The nanobody covered a patch of an FMN flavoprotein from Mycobacteriales where strands and loops meet a helical stretch, a surface mixing tryptophan and tyrosine rings with acidic side chains.

Target sequence: MTDLKMTAAERTEFLGDNHVAIIAIERTDKPPLAVPIWYRLDEAGDIEIWTELGSLKERCIRASGRFSLAVQQETTPYRYVSVGGPASIRESATSADVLPIVRRYVSDDEMDDYLAENYTDKAVLITMRPEVWNSADYSKE

Starting nanobody: QLQLVESGGGLVQAGGSMRLSCAASRNFQYYAMGWHRQAPGKQRELVAKILGGWIDYADSVKGRFTISRDNTKNTVYLQMNSLKVEDTAVYYCAAEPIPVSRGYWGQGTQVTVSS

Structure prediction before any mutation:
């Protein structure tokens, strides 16, 4: 039986690749909120995301205190990482705070226009400490 | 700054078809694009949303409406088939950046379905 699990180093490398994630946030008496999101790993190995104060994502994370992130490779060989843990919210995030997340997805030549259009003083930076992991790398079959 | 202009609305008989178009003033590759509608006296509701291969439809339109996008033309389409009087509304194009929930909206185009 081939063990498909990723090592800690392999998970870090996979999450460092440019993927759009699905964030999953529990809700009382409703299915979890599950929507696309941009993320990065910070220097401490924590997951950072950007959203806005008052958004459904922000309100659900504030209520539950945690979230999970799922990241996958959609071409063969299939790979995925799921990671979850407690989250903290920092209000009034600056454009400099969100830039490391945005640069993973938006090209340098479009960055100024993107931030001018979409960044506001309602920005929230949310940091999740990874505690629960699931992974598979089907190249190990 | 990002401007969205809807077109293709008008009058159509029940059971008919219509295609709406939404032209964006620039590249929208980093945005979830969608259509919403607002019937008289009702709240604006999601009709369809598209981001890459991810598509979401309101239950009331599944199987009848199809959303698509052409990134090279900066255009989003809504193909509406088997139209019902209940589909009568102003239809708005929307662009939502992935990190944030704030949308950019077009001016709307009226769709009227007569019995």
């Amino acid at each position: 039986m081939t063990d498909l699990k990723m090592t800690a180093a392999e998970r870090t490398e996979f999450l460092g690749d440019n993927h759009v994630a699905i964030i999953a946030i529990e809700r009382t008496d409703k299915p979890p909120l599950a929507v696309p999101i941009w993320y990065r790993l910070d220097e401490a190995g924590d997951i950072e995301i950007w959203t806005e104060l008052g958004s459904l994502k922000e309100r659900c994370i504030r209520a539950s205190g945690r979230f999970s992130l799922a990241v996958q490779q959609e071409t063969t060989p299939y790979r995925y990482v799921s990671v979850g843990g407690p989250a903290s919210i920092r209000e009034s995030a600056t454009s400099a705070d969100v830039l490391p997340i945005v640069r993973r997805y938006v090209s340098d030549d479009e960055m100024d226009d993107y931030l001018a259009e979409n960044y506001t003083d309602k920005a929230v930076l949310i940091t999740m400490r990874p505690e629960v992991w699931n992974s598979a790398d089907y190249s190990k079959e | 700054q990002l401007q969205l202009v809807e077109s293709g609305g008008g009058l159509v008989q029940a059971g008919g078809s219509m295609r709406l178009s939404c032209a964006a003033s620039r590249n929208f590759q980093y945005y979830a694009m969608g259509w919403h509608r607002q019937a008289p006296g009702k709240q604006r509701e999601l009709v369809a949303k598209i981001l890459g291969g991810w598509i979401d439809y309101a239950d009331s339109v599944k199987g009848r409406f199809t959303i698509s996008r052409d990134n090279t033309k900066n255009t989003v389409y809504l193909q509406m088939n088997s139209l019902k009087v209940e589909d009568t509304a102003v239809y708005y194009c929307a662009a939502e950046p992935i990190p944030v929930s704030r949308g950019y909206w077009g001016q709307g185009t009226q769709v009227t379905v007569s019995s």

All structures and binding effects here are predictions rather than measurements, and may be mistaken. Numbering is sequential along each chain, with no antibody scheme applied. Each step was made on the parent, meaning the best design so far.

## Step 1: Gly53Thr/Val100Thr

Binder Gly53 in CDR2 had no steady contact, while Val100 in CDR3 rested against target Trp50 and Glu52. Swapping both for threonine was predicted to boost binding, and both were kept. Thr100 retained valine's contacts, and Thr53 grazed target Glu74. Hydroxyls may suit these acidic surroundings, though neither swap was tested alone.

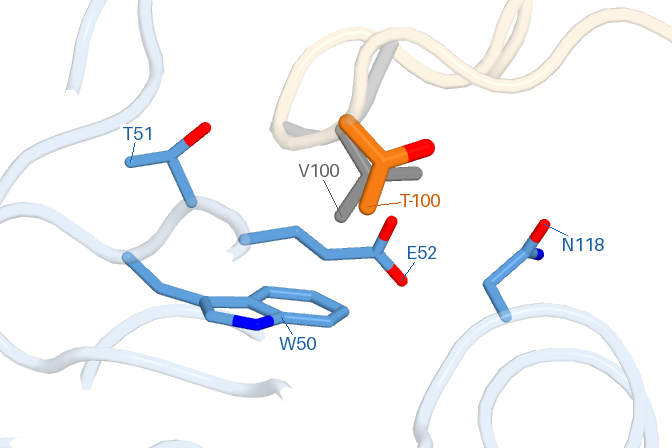
Val100Thr, with the old side chain gray, the new one orange, and target Trp50, Thr51, Glu52 and Asn118 blue. Each close-up shows one of several predicted models, with close polar atoms joined by dashes; the description keeps to bonds found in a majority of the models.

## Step 2: Pro99Ser

Binder Pro99 in CDR3 lay against target Trp38 and Trp50, its backbone hydrogen-bonded to Thr51. The predicted effect of serine was negative, so proline stayed. Ser99 kept the other contacts but lost Trp38, and binder Arg102 lost its bond to the target's Asn118 backbone. Proline's ring probably both fits against the tryptophans and stiffens the loop.

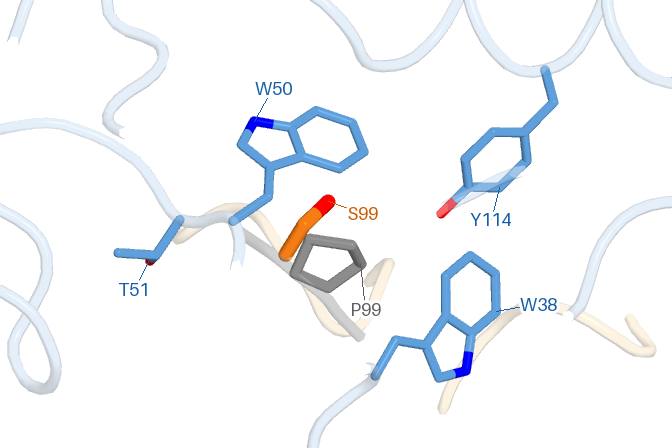
Pro99Ser with target Trp38, Trp50, Thr51 and Tyr114.

## Step 3: Ala32Ile

Binder Ala32 in CDR1 made no lasting contact. Isoleucine was predicted to be advantageous and joined the parent. It reached target Pro36, suggesting that the larger side chain covered nonpolar surface that alanine could not.

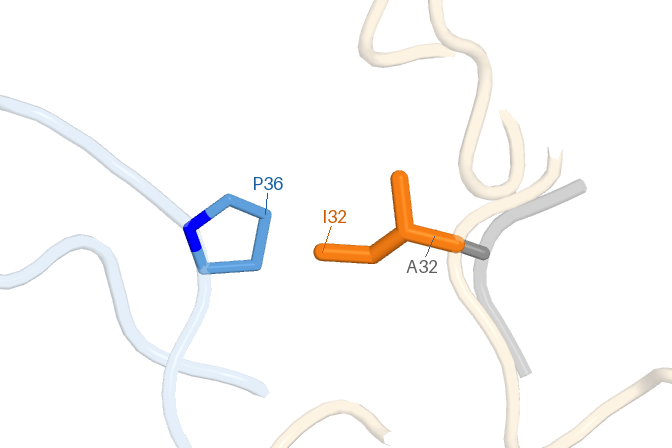
Ala32Ile beside target Pro36.

## Step 4: Ser101Asp

Binder Ser101 in CDR3 only brushed target Ser55 and Lys57. Aspartate was predicted to boost binding and was carried forward. It settled against Ser55 and hydrogen-bonded to the target's Leu56 backbone, although binder Thr100 left target Trp50. A carboxylate accepts backbone hydrogen bonds well, and the nearby lysine probably favored its charge.

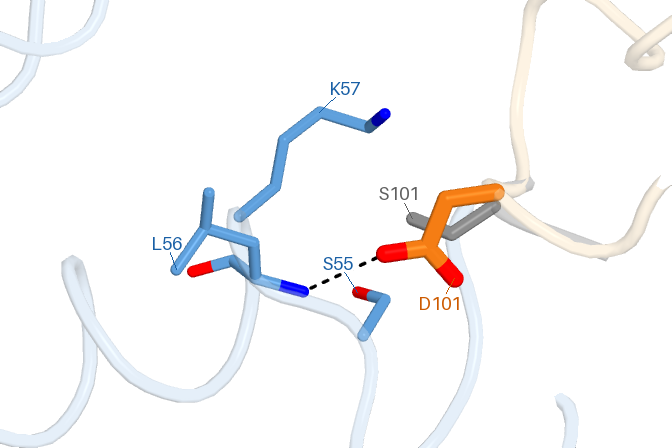
Ser101Asp with target Ser55, Leu56 and Lys57.

## Step 5: Pro97Asn/Arg102Lys

In CDR3, Pro97 leaned on target Asn118, while Arg102 formed a salt bridge with target Glu52 and bonded to the Asn118 backbone. The pair of swaps was predicted to be tolerated, without gain, and was not kept. Asn97 added a hydrogen bond to target Tyr114, whereas Lys102 traded arginine's contacts for a bond to the target's Glu117 backbone. Gains and losses may have cancelled.

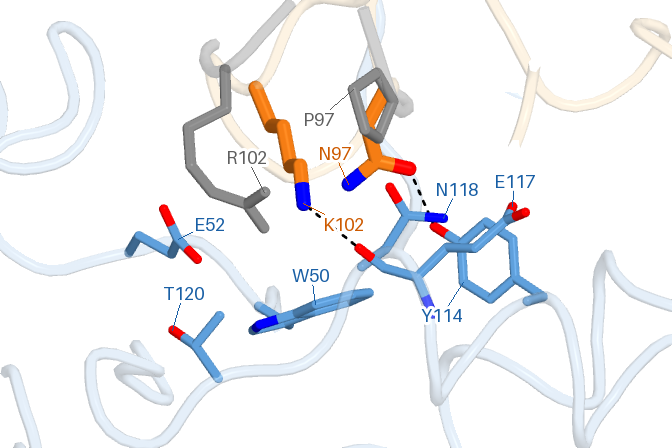
Pro97Asn/Arg102Lys with target Glu52, Tyr114, Glu117 and Asn118.

## Step 6: Tyr30Lys/Trp54Pro

Binder Tyr30 in CDR1 nestled among target Trp38, Val106, Glu110 and Tyr114, hydrogen-bonding to Glu110 and the Ser107 backbone. Trp54 in CDR2 covered target Val35 and Pro36. The swaps were predicted to diminish binding and were dropped. Lys30 held only target Trp38 and a bond to the Tyr105 backbone, and Pro54 had no steady partner. Losing either aromatic side chain could account for the cost.

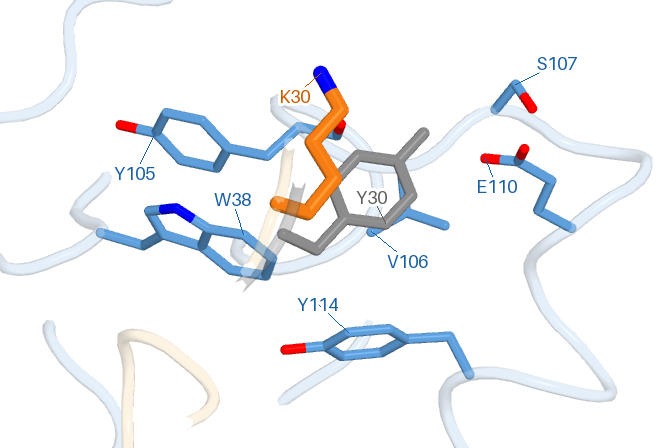
Tyr30Lys with target Trp38, Tyr105, Val106, Glu110 and Tyr114.

## Step 7: Arg102Trp

Binder Arg102 still linked target Glu52 and the Asn118 backbone. Tryptophan was predicted to be damaging, and the parent stood. It merely skimmed Glu52, and new CDR1 contacts with target Glu110 and Tyr105 apparently did not compensate. A bulky, neutral ring seems poorly matched to this acidic spot.

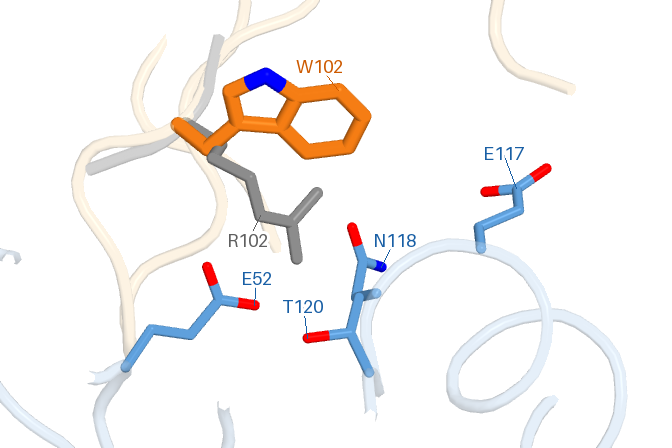
Arg102Trp with target Glu52, Glu117, Asn118 and Thr120.

## Step 8: Tyr30Trp/Arg102Lys

This step replaced both the binder tyrosine lodged by target Trp38 and Tyr114 and the arginine paired with target Glu52. The predicted effect was strongly negative, and neither swap was kept. Trp30 gained target Tyr105 but lost Tyr114 and tyrosine's hydrogen bonds, while Lys102 again bonded only to the target's Glu117 backbone. Giving up polar anchors in both loops at once may have been too much.

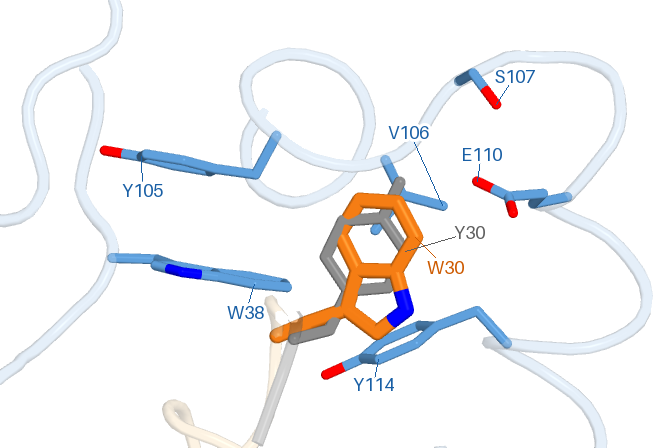
Tyr30Trp with target Trp38, Tyr105, Ser107, Glu110 and Tyr114.

## Step 9: Phe28Val

Binder Phe28 in CDR1 had no stable contact with the target. Valine left predicted binding about the same and was not adopted. It made no contact either, but binder Arg26 gained a salt bridge to target Asp113, while binder Tyr31 lost its bond to target Glu117. The loop seemingly shifted without net benefit.

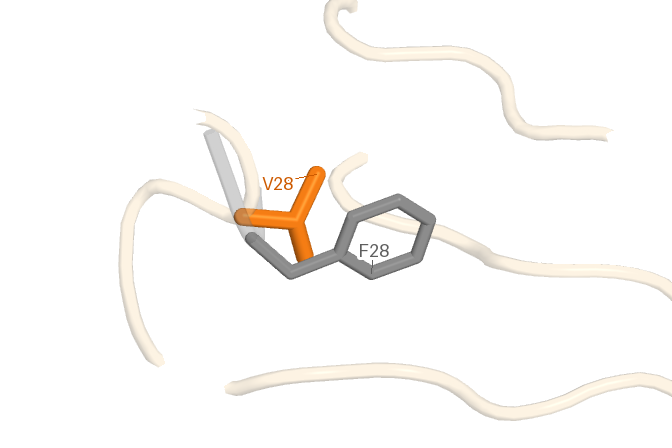
Phe28Val, with no target residue near enough to draw.

## Step 10: Tyr30Val/Tyr31Arg/Asp101Asn

Binder Tyr30 sat between target Trp38 and the helical stretch, binder Tyr31 bonded to target Glu117 and Asn118, and binder Asp101 held the target's Leu56 backbone. Together the swaps were predicted to diminish binding sharply and were discarded. The variant could not be placed reliably on the target, so no new contacts explain the result. Removing neighboring tyrosines and a charge plausibly stripped away too much support.

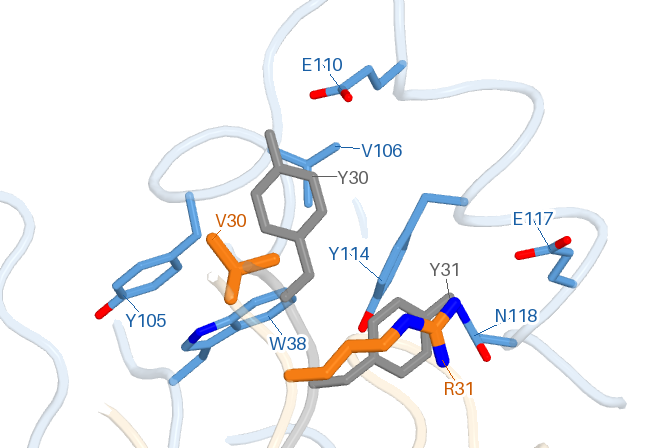
Tyr30Val/Tyr31Arg laid onto the parent's pose, with target Trp38, Glu110, Tyr114, Glu117 and Asn118.

## Step 11: Arg26Tyr/Asp101Asn/Arg102Lys

Binder Arg26 in CDR1 and Arg102 formed salt bridges with target Glu117 and Glu52, respectively, and binder Asp101 engaged target Ser55 and Leu56. The combination was predicted to be severely damaging and was rejected. Tyr26 and Lys102 hardly reached Glu117, and Asn101 stayed against Ser55 without the backbone bond. The combined loss of charged interactions is a likely cause.

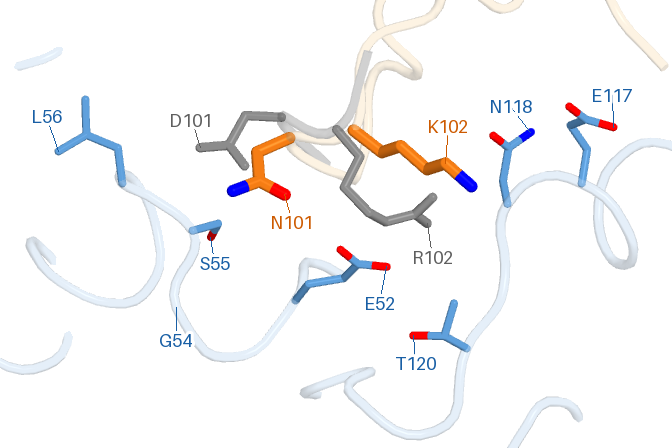
Asp101Asn/Arg102Lys with target Glu52, Ser55, Leu56 and Glu117.

## Step 12: Pro97Asp/Ile98Pro

In CDR3, Pro97 touched target Asn118, and Ile98 lay along target Ile37 and Trp38. The predicted effect was neutral, leaving the parent unchanged. Asp97 bonded to target Tyr114, while Pro98 kept Trp38 and made a backbone bond to target Lys57. Binder Tyr30 shifted, losing its bonds to target Ser107 and Glu110, which may have offset those gains.

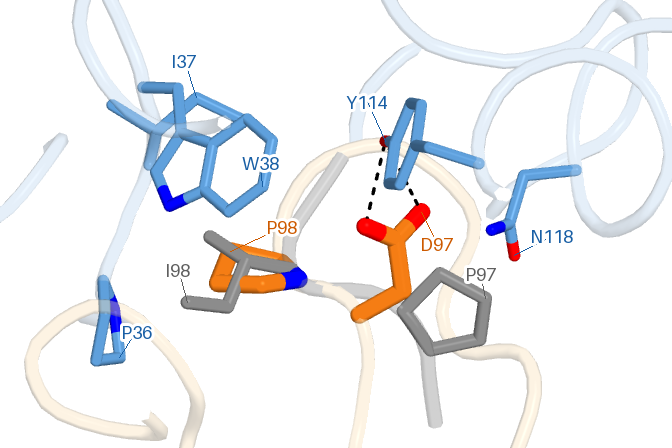
Pro97Asp/Ile98Pro with target Pro36, Ile37, Trp38, Tyr114 and Asn118.

## Step 13: Phe28Val/Pro97Asn

Two earlier swaps returned, at binder Phe28, which lacked a target partner, and Pro97, which rested on target Asn118. The pair was predicted to boost binding and became the parent. Asn97 kept Asn118 and hydrogen-bonded to target Tyr114. Val28 made no contact, but binder Arg26 settled onto target Asp113 and Glu117. Valine alone had been neutral, so the gain may reflect Asn97 without the accompanying lysine, or cooperation between the swaps.

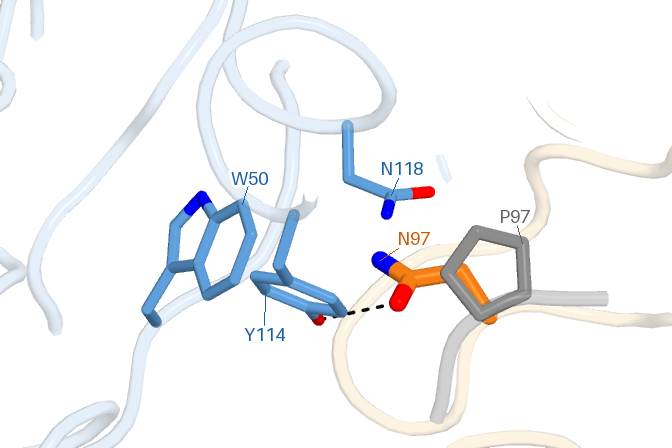
Pro97Asn with target Trp50, Tyr114 and Asn118.

## Step 14: Ile55Thr

Binder Ile55 in CDR2 did not engage the target. Threonine was predicted to be tolerated but no better, and was left out. It also found no partner, which probably explains why its polarity mattered little.

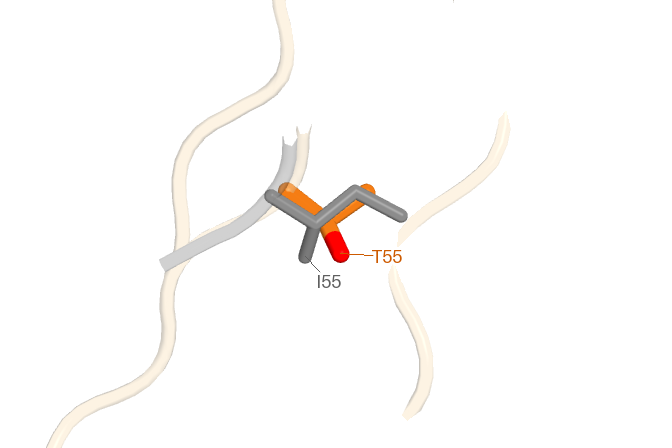
Ile55Thr, with no target residue close enough to show.

## Step 15: Tyr30Trp

Binder Tyr30 touched target Trp38, Val106, Glu110 and Tyr114, bonding to Ser107 and Glu110. Tryptophan's predicted effect was neutral, and tyrosine stayed. Trp30 lost Trp38 and the hydrogen bonds but kept the remaining packing. A large aromatic ring may therefore suffice, and the drop in step 8 probably depended on the accompanying lysine or the older parent.

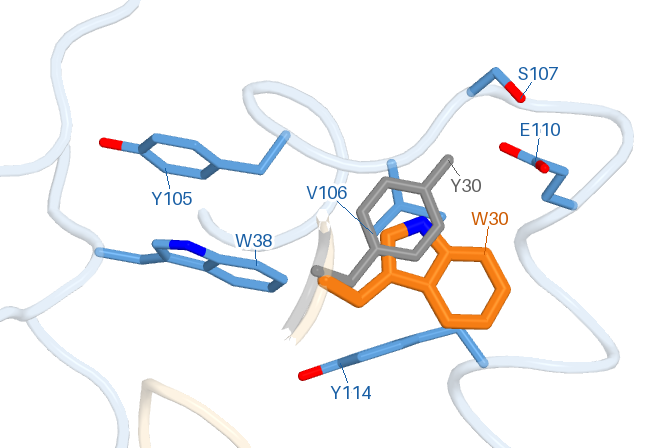
Tyr30Trp with target Trp38, Val106, Ser107, Glu110 and Tyr114.

## Step 16: Gln29Glu/Arg102Lys/Gly103Val

Binder Gln29 in CDR1 and Gly103 in CDR3 lacked steady contacts, and Arg102 by now only grazed target Glu117, Asn118 and Thr120. The predicted effect was positive, and all three swaps were kept. Lys102 bonded to the target's Glu117 backbone, while Glu29 and Val103 made no steady contact. Binder Arg26 and Asn27 gained contacts with target Glu110. With its salt bridge already gone, Arg102 was perhaps cheaper to replace, but the contacts do not single out a cause.

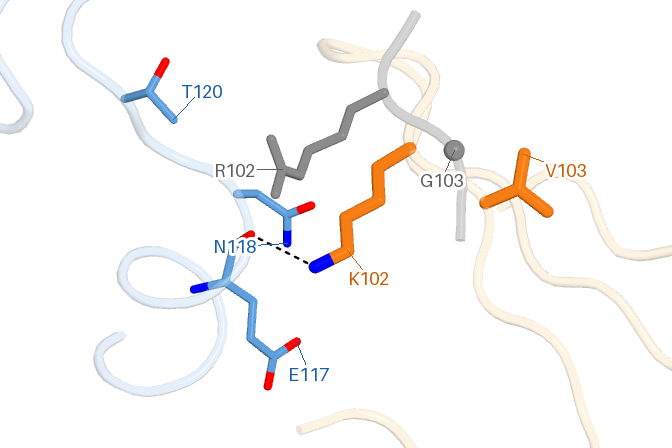
Arg102Lys/Gly103Val with target Glu117, Asn118 and Thr120.

## Step 17: Gly52Leu/Lys102Arg

Binder Gly52 in CDR2 had no regular partner, and Lys102 held the target's Glu117 backbone. The swaps were predicted to leave binding essentially unchanged and were not retained. Leu52 reached target Val20, and Arg102 made the same bond as lysine. The basic residues appeared interchangeable here, and the added packing brought no evident benefit.

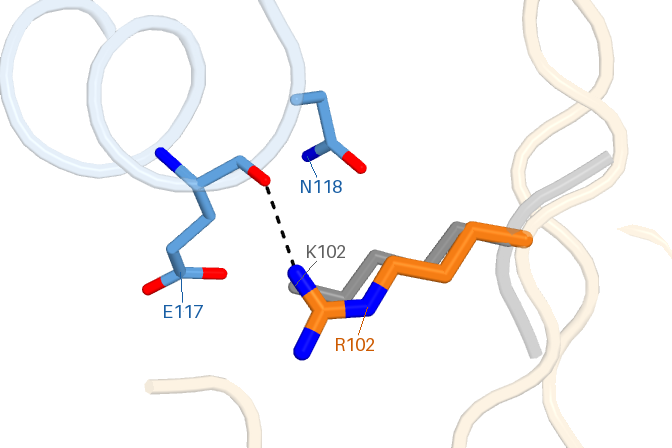
Lys102Arg with target Glu117 and Asn118.

## The resulting design

The best design came from step 16 and was predicted to bind far better than the start, with a confidently modelled interface. It carried Phe28Val/Gln29Glu/Ala32Ile/Gly53Thr/Pro97Asn/Val100Thr/Ser101Asp/Arg102Lys/Gly103Val.

Final nanobody: QLQLVESGGGLVQAGGSMRLSCAASRNVEYYIMGWHRQAPGKQRELVAKILGTWIDYADSVKGRFTISRDNTKNTVYLQMNSLKVEDTAVYYCAAENIPTDKVYWGQGTQVTVSS

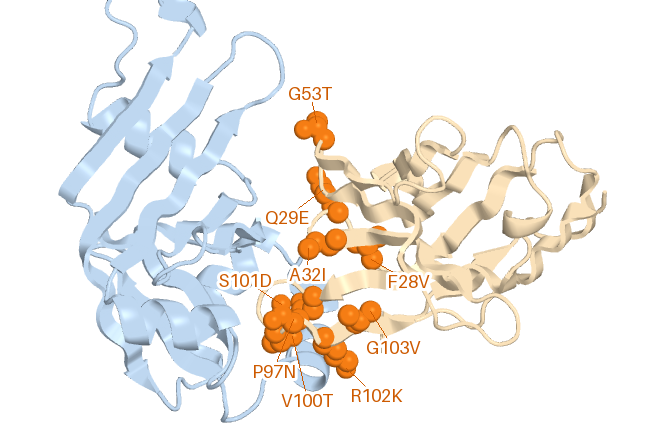
The final complex, with the target pale blue, the binder pale orange and side chains that differ from the start as orange spheres.

## What this target wants

The predictions favored a nonpolar center, with binder Ile98 and Pro99 covering target Pro36, Ile37, Trp38 and Trp50, and an aromatic ring at binder position 30 against the helical stretch. Isoleucine at binder position 32 also helped, although its Pro36 contact did not persist in the final model.

Around that center they favored matched polar groups. In the final model, binder Asn97 bonded to target Tyr114 and Asn118, binder Asp101 paired with target Lys57, and binder Thr53 bonded to target Glu74. Target Glu117 was a hub for the binder's N-terminus, Arg26, Lys102 and Tyr104. Binder position 102 suited a basic side chain, with the choice apparently depending on its surroundings.

The predictions disfavored serine at binder position 99 and tryptophan at 102, as well as combinations that removed the aromatic ring at 30. The largest predicted losses came from changing interface residues in CDR1 and CDR3 together.